Target, an LXG domain-containing protein from Ligilactobacillus: MRRVNVNQYLGAINNVLDSTQKMSAKMDPYFNIFRSALNDDEEIEAEDYQATQVSFGEGVKQYQTNLTTLEKAQAPAQLIGVHRNLIAHYREFVKGCEAMNASIDYQDHQVDRKQFDAAEKAQETAMDKVNRSVQKIIRGLHLA

Starting antibody Fv, with heavy (HC) and light (LC) variable domains: VH: EVQLQESGPSLVKPSQTLSLTCSVTGDPKLLDAWSWIRKFPGNKLEYMGYISFSGNTQYHPSLKSRISITRDTSKNQYYLQLNSVTTEDTATYYCASYNLDVWGAGTTVTVSS VL: DIVLTQSPATLSVTPGDSVSLSCRASQSIKKFLHWYQQKSHESPRLLIKYAKVLESGIPSRFSGSGSGTDFTLSINSVETEDFGMYFCQQSIGDVLTFGGGTKLEIK

Here is the predicted structure of the unmutated complex.
């Protein structure tokens, strides 16, 4: 059995976590603008649709790259099962982000509220599962 | 609900290193990042920097040569070190969430001989 | 660095008055402007995020408006617990900065 480089594996996990956090922070302003306007039945300005399209487009692309990084990472033998769960949950997160982006009609300045709300919940649920899988990986590597 | 609390010495001598601890309790999310902010006498607020869960940091450029933010994720503790302090570093120091929506109570540090 | 200029520095009012606090940015920060309240011996409290989004738990007498460089925090019918310092903060620049503050005090 070929030995897995634990440092390379942790590096891949840390890169995915860090880029996810940074991208989420960059997207958060636009999410809050849309969530607030939807809650208050307010119109969303054309410049906010344009800025959100750029931000969410970049976000989805980054999250898809992160998923590929997880899929290519070589987990230690004792963690292969947990790592597969991490991949599955991160894929759910990416799908939630894609669904939220698709809920916004950037051309006609309309939002499918039902799809937007469902996508938000899907992202939250998936990220909770990602967090739990990462905690299991950290414990399995005895990183205290 | 996340809670933050700063701890450390209230008095530090000039040229020494100021060391503070931020303890995070409640149910913090794994991907959270944590910030340090200080308030000078005269009510001026300065953002000092942050640390992410993965240990990546970003510092205010004016502090970059003297500041270090580190973490112990097993303890949910985040640390500020500010080297070579002067009386102008006298301030109330806060830790806060990355988006600055949750703040600690603050700890006042006096730099004096 | 993006400079945030708050005016007035001090605003003296009677409870029940309606007031507006100004924050002006040295360059466009779009809607990436946030408002905080800080009472004596307390930590800052987020009131308004992204120029106009009211933070959960904040009374509806607080509201925010503006975009670009000119922003306003409004308090409709000031209550006695509202006296204290008010700060704006921008989050679009590489370096996060705060305004110099407005002190809201009893007349």
């Amino acid at each position: 059995m070929r030995r897995v480089n634990v440092n390379q594996y942790l590096g891949a996990i840390n890169n995915v976590l860090d880029s996810t956090q940074k991208m989420s922070a960059k997207m958060d302003p636009y999410f809050n603008i849309f969530r607030s306007a939807l809650n208050d039945d307010e119109e969303i300005e054309a410049e906010d649709y344009q800025a959100t399209q750029v931000s969410f487009g970049e976000g989805v692309k980054q999250y898809q790259t992160n998923l590929t990084t997880l899929e290519k990472a070589q987990a230690p033998a004792q963690l292969i099962g947990v790592h597969r769960n991490l991949i599955a949950h991160y894929r759910e997160f990416v799908k939630g982000c894609e669904a939220m982006n698709a809920s916004i009609d950037y051309q006609d300045h309309q939002v499918d509220r039902k799809q937007f709300d469902a996508a938000e919940k899907a992202q939250e649920t998936a990220m909770d599962k990602v967090n739990r899988s990462v905690q299991k990986i950290i414990r399995g590597l005895h990183l205290a | 609900e996340v809670q933050l609390q700063e701890s450390g010495p209230s008095l530090v001598k000039p040229s020494q290193t100021l060391s503070l601890t931020c303890s995070v309790t409640g149910d913090p999310k794994l991907l959270d990042a944590w910030s340090w902010i200080r308030k000078f006498p005269g009510n001026k607020l300065e953002y000092m920097g942050y640390i992410s869960f993965s240990g990546n940091t970003q510092y205010h450029p004016s502090l970059k040569s003297r500041i270090s933010i580190t973490r112990d994720t097993s303890k949910n503790q985040y640390y500020l070190q500010l080297n070579s302090v002067t009386t102008e570093d006298t301030a109330t120091y806060y830790c806060a969430s990355y988006n600055l929506d949750v703040w600690g109570a603050g700890t006042t540090v006096t730099v004096s001989s | 660095d993006i400079v945030l200029t708050q005016s007035p520095a001090t605003l003296s009012v009677t409870p029940g008055d309606s007031v507006s606090l100004s924050c002006r940015a040295s360059q466009s920060i779009k809607k990436f402007l946030h408002w905080y309240q800080q009472k004596s011996h307390e930590s800052p409290r987020l009131l308004i995020k992204y120029a106009k989004v009211l933070e959960s738990g904040i009374p509806s007498r607080f509201s925010g408006s503006g975009s670009g460089t000119d922003f306003t925090l409004s308090i409709n019918s000031v209550e006695t617990e509202d006296f204290g310092m008010y700060f704006c903060q921008q989050s679009i620049g590489d370096v996060l900065t705060f305004g110099g503050g407005t002190k809201l005090e009893i007349k």

The site is largely helical. The HC loops meet target residues from Asn14 to Ala25 and from Met127 to Ile138, while the LC lies against Asp28, Pro29, Asn32 and nearby acidic residues. Numbering is sequential along each chain, and residues without an HC or LC prefix are the target's. Every structure and binding effect described here is predicted by computation, not measured. Each variant is compared with the reference, the best design so far.

HC Ser52, in CDR-H2, hydrogen-bonds to Asp18. What does HC S52H do? Computed binding goes down sharply, and no reliable placement on the target emerges. Histidine can also donate a hydrogen bond, but its ring is probably too bulky here.

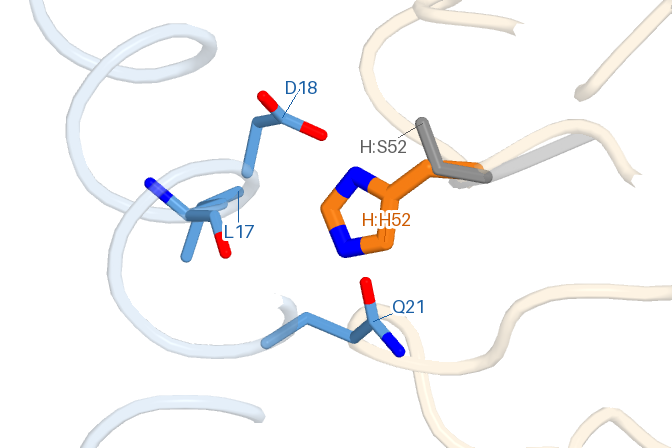
HC S52H near Leu17, Asp18 and Gln21, with the old side chain gray, the new one orange and target residues blue. Here and below, any dashes link polar atoms that lie close in one sampled model; the text counts only contacts that most of the models share.

What if HC Y50W, at a residue that grazes Lys22, is paired with LC K31Q, at one that forms salt bridges with Glu45 and Asp48? Computed binding goes far down, leaving the complex uncertain. Losing the charge opposite two carboxylates is a plausible cause, though the larger tryptophan could also contribute.

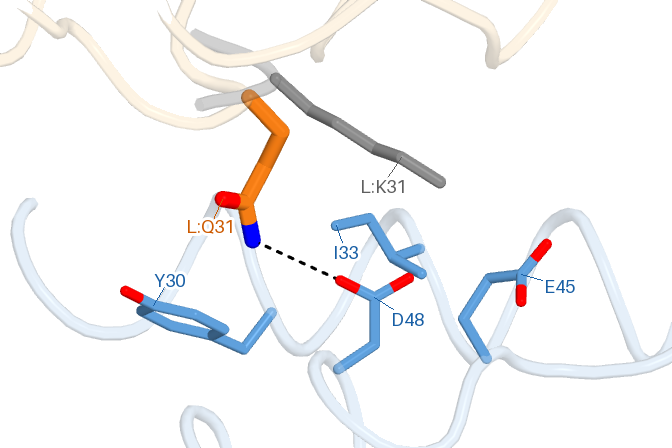
LC K31Q beside Glu45 and Asp48.

HC Ser54 rests against Asn14 and also hydrogen-bonds to Asp18. How does HC S54H fare? Computed binding again goes down steeply, with no dependable model of the interface. A small hydroxyl likely fits against this helix better than a ring does.

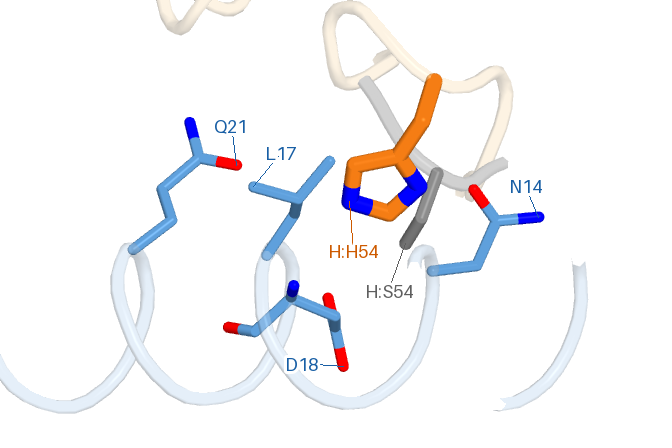
HC S54H near Asn14 and Asp18.

The next variant combines HC D32S, HC S54Q, HC Y98V and LC K49Q. The old residues provide, respectively, a backbone hydrogen bond to Gln21, the Asn14 and Asp18 contacts, packing on Ala25 and a hydrogen bond to Asn32. What follows? Computed binding goes down a long way, and the docking is unresolved. No single substitution can be blamed.

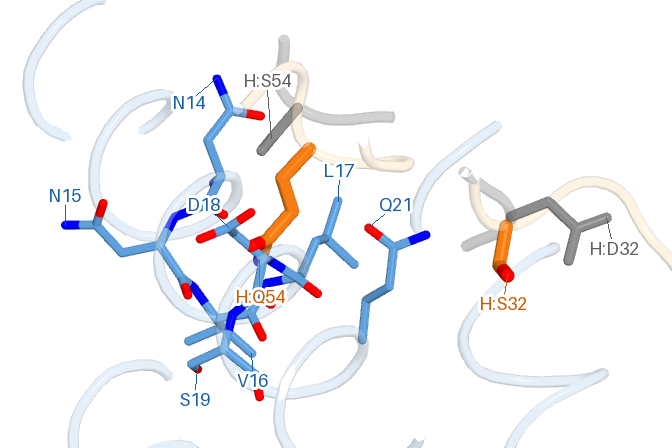
HC S54Q and HC D32S near Asn14, Asp18 and Gln21, with the variant overlaid on the reference pose.

Consider HC S52I, at an Asp18 partner, with HC Y98F by Ala25, LC K31R by Glu45 and Asp48, and LC F32Y on Pro29. How do they combine? Computed binding goes down heavily, without a trustworthy pose. Three substitutions are conservative, so suspicion falls on isoleucine, whose side chain cannot hydrogen-bond to Asp18, but this remains an inference.

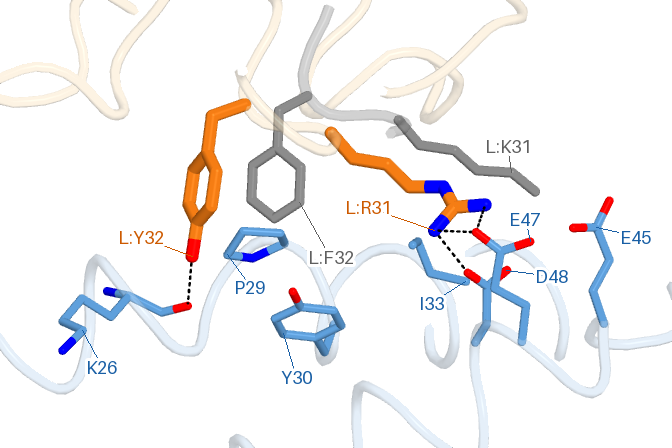
LC K31R and LC F32Y near Pro29, Glu45 and Asp48.

In CDR-H1, HC Leu30 lies against Asn131, Val134 and Gln135, and HC Leu31 against Leu17 and Met127. HC Leu31 and HC Asp32 make backbone hydrogen bonds to Gln21, while LC Phe32 covers Pro29. What comes of HC L30V, HC L31F, HC D32Y and LC F32L?

Computed binding goes up greatly, and this variant becomes the reference. HC Val30 touches Leu17, Asn131 and Val134 and gains a backbone hydrogen bond to Asn131. HC Phe31 meets Met127, HC Tyr32 has no lasting contact, LC Leu32 stays on Pro29, and LC Val53 now reaches Asn32. The HC loop may sit better between the helices, although the credit cannot be divided.

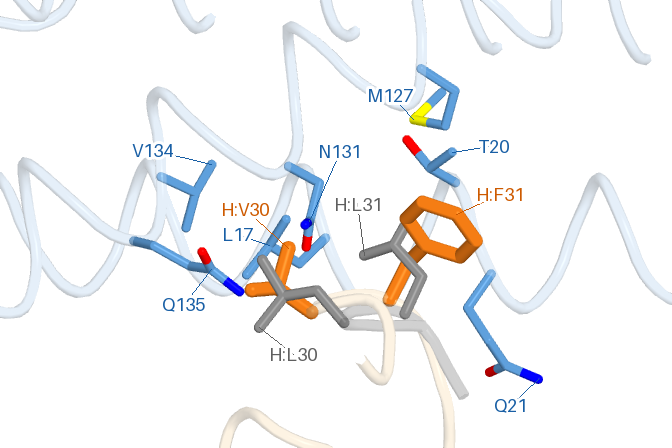
HC L31F and HC L30V among Leu17, Met127, Asn131 and Val134.

HC Lys29 forms a salt bridge with Asp128 and contacts Asn131, but also lies near the positive Arg132. What is the effect of HC K29S? Computed binding goes up, and the serine is carried forward. It only brushes Asn131, so relief from charge repulsion may outweigh the lost salt bridge.

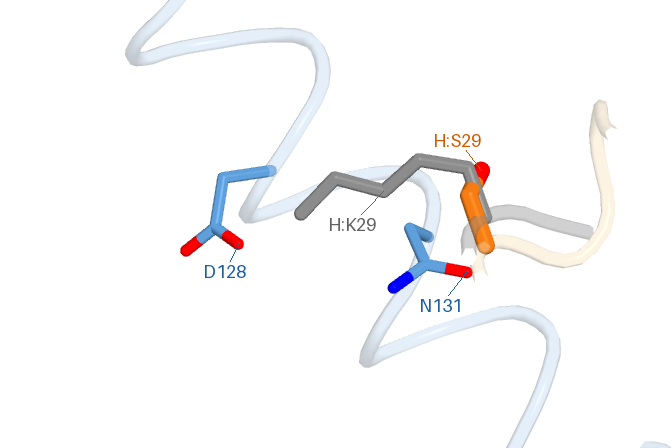
HC K29S beside Asp128 and Asn131.

In this reference, HC Asp27 pairs with Arg132, and HC Phe31 nestles against Leu17, Thr20, Met127 and Val130. What happens with HC D27Y and HC F31H? Computed binding goes down sharply, and the model cannot settle on a complex. Either removing the salt bridge or putting a polar ring in a mostly hydrophobic patch could be responsible.

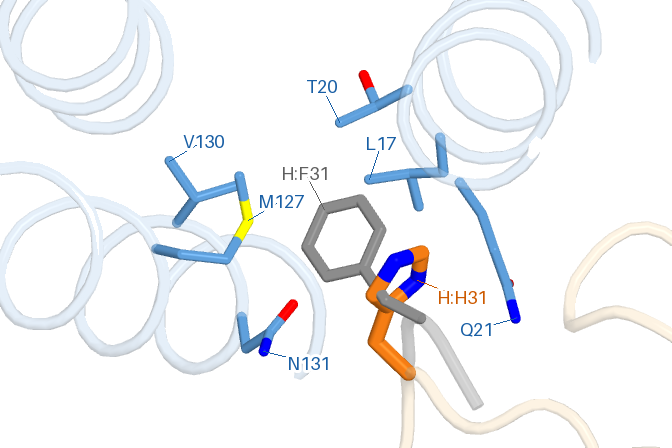
HC F31H facing Leu17, Thr20, Met127 and Val130.

How about HC F31P at that patch, together with HC S54N at the Asn14 and Asp18 contact? Computed binding goes far down, with no convincing placement. Proline offers less surface and constrains the backbone, while asparagine may crowd the serine's spot. Their effects cannot be separated.

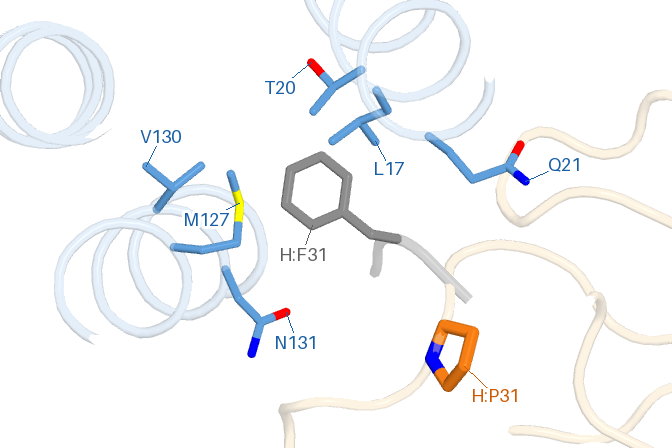
HC F31P near Leu17 and Met127, with the variant superimposed on the reference pose.

HC S54K replaces the same Asp18 partner, and HC Y98E replaces a CDR-H3 residue that now only skims Gln21 and Ala25. Which way does this pair move the prediction? Computed binding goes down markedly. Yet HC Lys54 touches Asn14 and forms a salt bridge with Asp18, and HC Glu98 hydrogen-bonds to Gln21. These contacts do not explain the loss, though stripping water from two charges may cost more than they return.

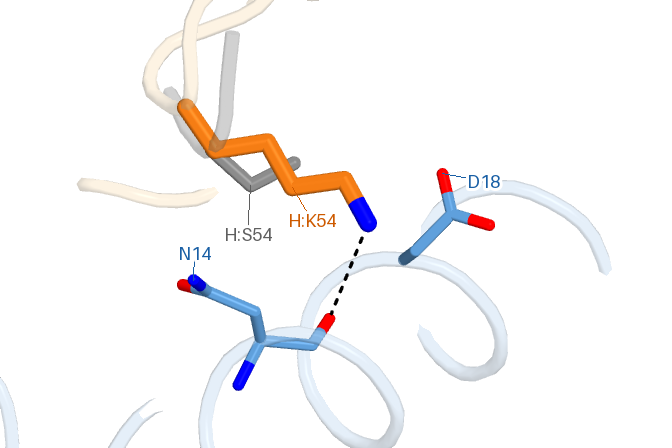
HC S54K beside Asn14 and Asp18.

HC Tyr32 has no persistent target contact, and LC Leu32 sits on Pro29. What do HC Y32D, which restores the starting residue, and LC L32M achieve? Computed binding goes up, and both enter the reference. The aspartate makes no steady contact either, and the methionine remains on Pro29. Its flexible chain may fit the proline better, but the contacts reveal neither the cause nor which substitution matters.

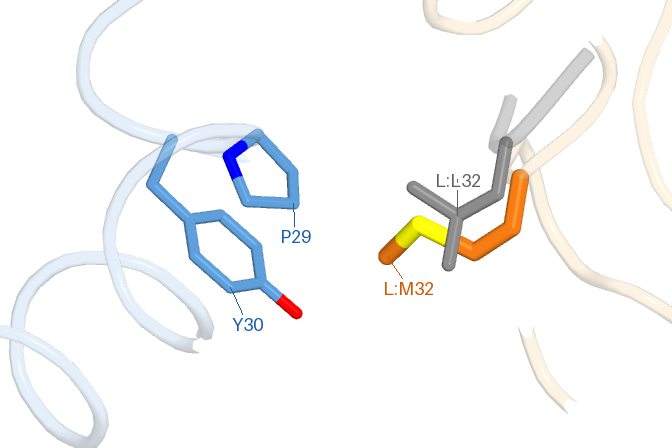
LC L32M next to Pro29 and Tyr30.

What does HC F31N do alone, in place of the ring against Leu17, Thr20, Met127 and Val130? Computed binding goes down by a wide margin. Of these partners the asparagine keeps only Met127, and new packing of HC Tyr98 on Ala25 does not compensate. A short polar side chain probably leaves the patch poorly covered.

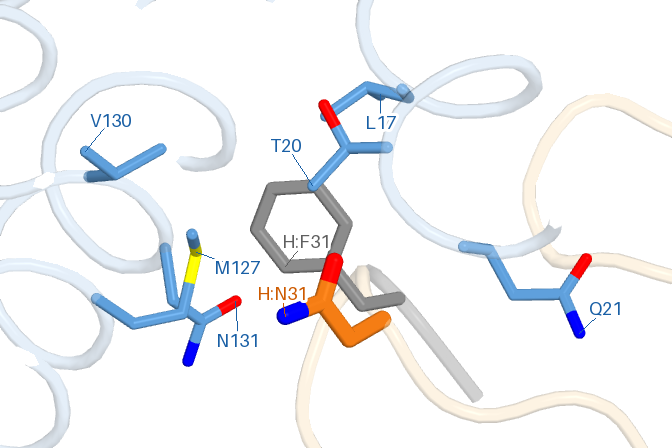
HC F31N near Leu17, Thr20, Met127 and Val130.

Now take HC F31M at that patch, HC Y50A near Lys22, HC F53L on Leu17, and HC S54Y by Asn14 and Asp18. What results? Computed binding goes down steeply, and the pose is in doubt. Three aromatic rings are lost while a bulky one replaces a serine, so both gaps and crowding are possible.

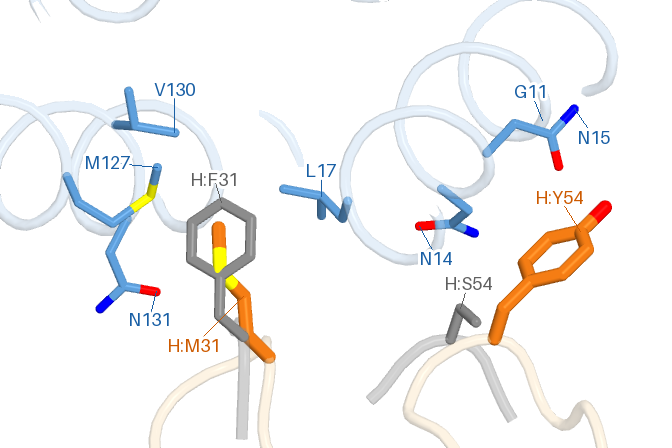
HC F31M and HC S54Y near Asn14, Leu17, Met127 and Val130.

How does HC F31I compare with the phenylalanine on Leu17, Thr20, Met127 and Val130? Computed binding goes down, though less than with asparagine. Isoleucine keeps Leu17, Thr20 and Met127 and adds Gln21, but misses Val130. Hydrophobic character seems to help, with the longer aromatic side chain filling the space better.

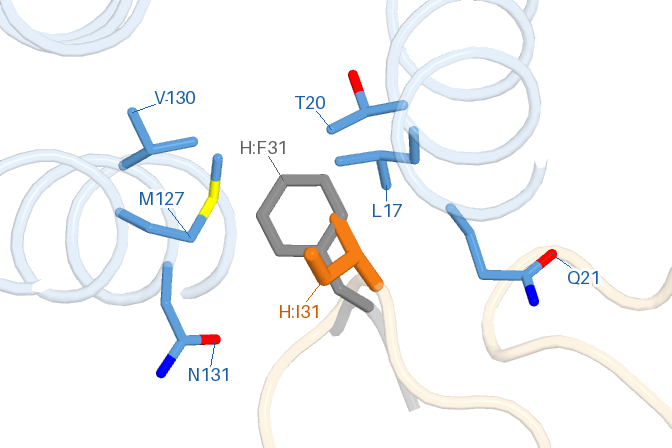
HC F31I among Leu17, Thr20, Gln21, Met127 and Val130.

HC Tyr98 makes only glancing contact with Gln21 and Ala25. What does HC Y98M change? Computed binding stays about level, and the reference keeps its tyrosine. Methionine packs against Gln21 without evident benefit, suggesting that the ring is not essential.

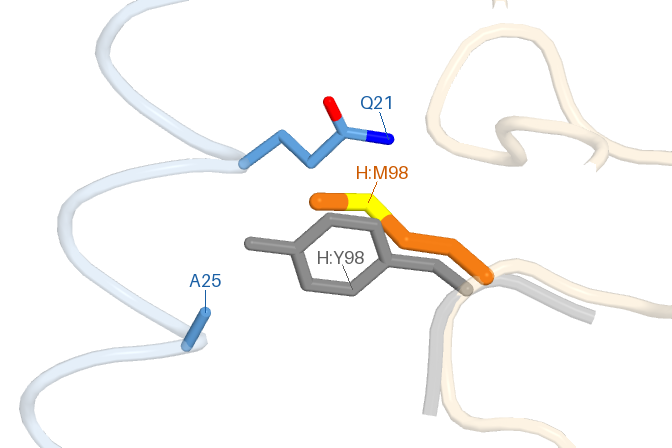
HC Y98M beside Gln21 and Ala25.

The best design overall carries HC K29S, HC L30V, HC L31F and LC F32M. Its computed binding is far above that of the start, and its interface is predicted with confidence.

Final sequences: VH: EVQLQESGPSLVKPSQTLSLTCSVTGDPSVFDAWSWIRKFPGNKLEYMGYISFSGNTQYHPSLKSRISITRDTSKNQYYLQLNSVTTEDTATYYCASYNLDVWGAGTTVTVSS VL: DIVLTQSPATLSVTPGDSVSLSCRASQSIKKMLHWYQQKSHESPRLLIKYAKVLESGIPSRFSGSGSGTDFTLSINSVETEDFGMYFCQQSIGDVLTFGGGTKLEIK

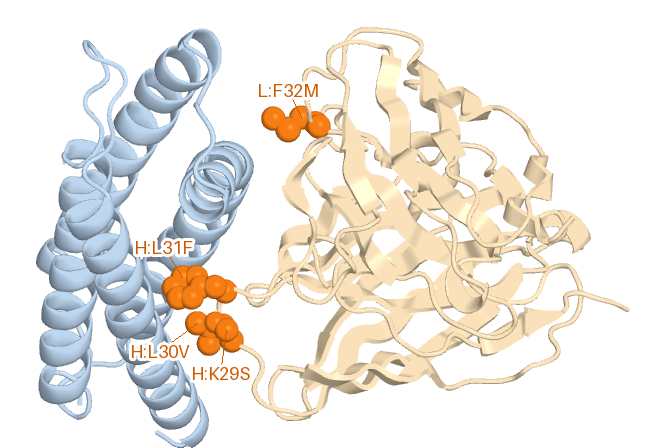
The final complex, with the target pale blue, the binder pale orange and side chains that differ from the start as orange spheres.

The predictions favor hydrophobic packing between the target's helices, with HC Phe31 covering Leu17, Thr20, Met127 and Val130, supported by HC Val30 and HC Phe53. A polar or shorter side chain in place of HC Phe31 is disfavored. Around Asp18, they favor small hydrogen-bond donors: HC Ser52 and HC Ser54, alongside HC Asn56. Every variant that enlarges either serine fares much worse, although only the histidines are tested alone. Near Arg132, the best model keeps the negative HC Asp27 and prefers neutral HC Ser29 to lysine.

The LC holds the rest of the site. LC Lys31 pairs with Glu45 and Asp48, nonpolar LC Met32 rests on Pro29, and LC Lys49, LC Tyr50 and LC Val53 cover Asp28, Asn32 and Ser36 between them, though none is tested in isolation. Overall, the predictions favor filling the hydrophobic patch, leaving Asp18 uncrowded and avoiding positive charge beside Arg132.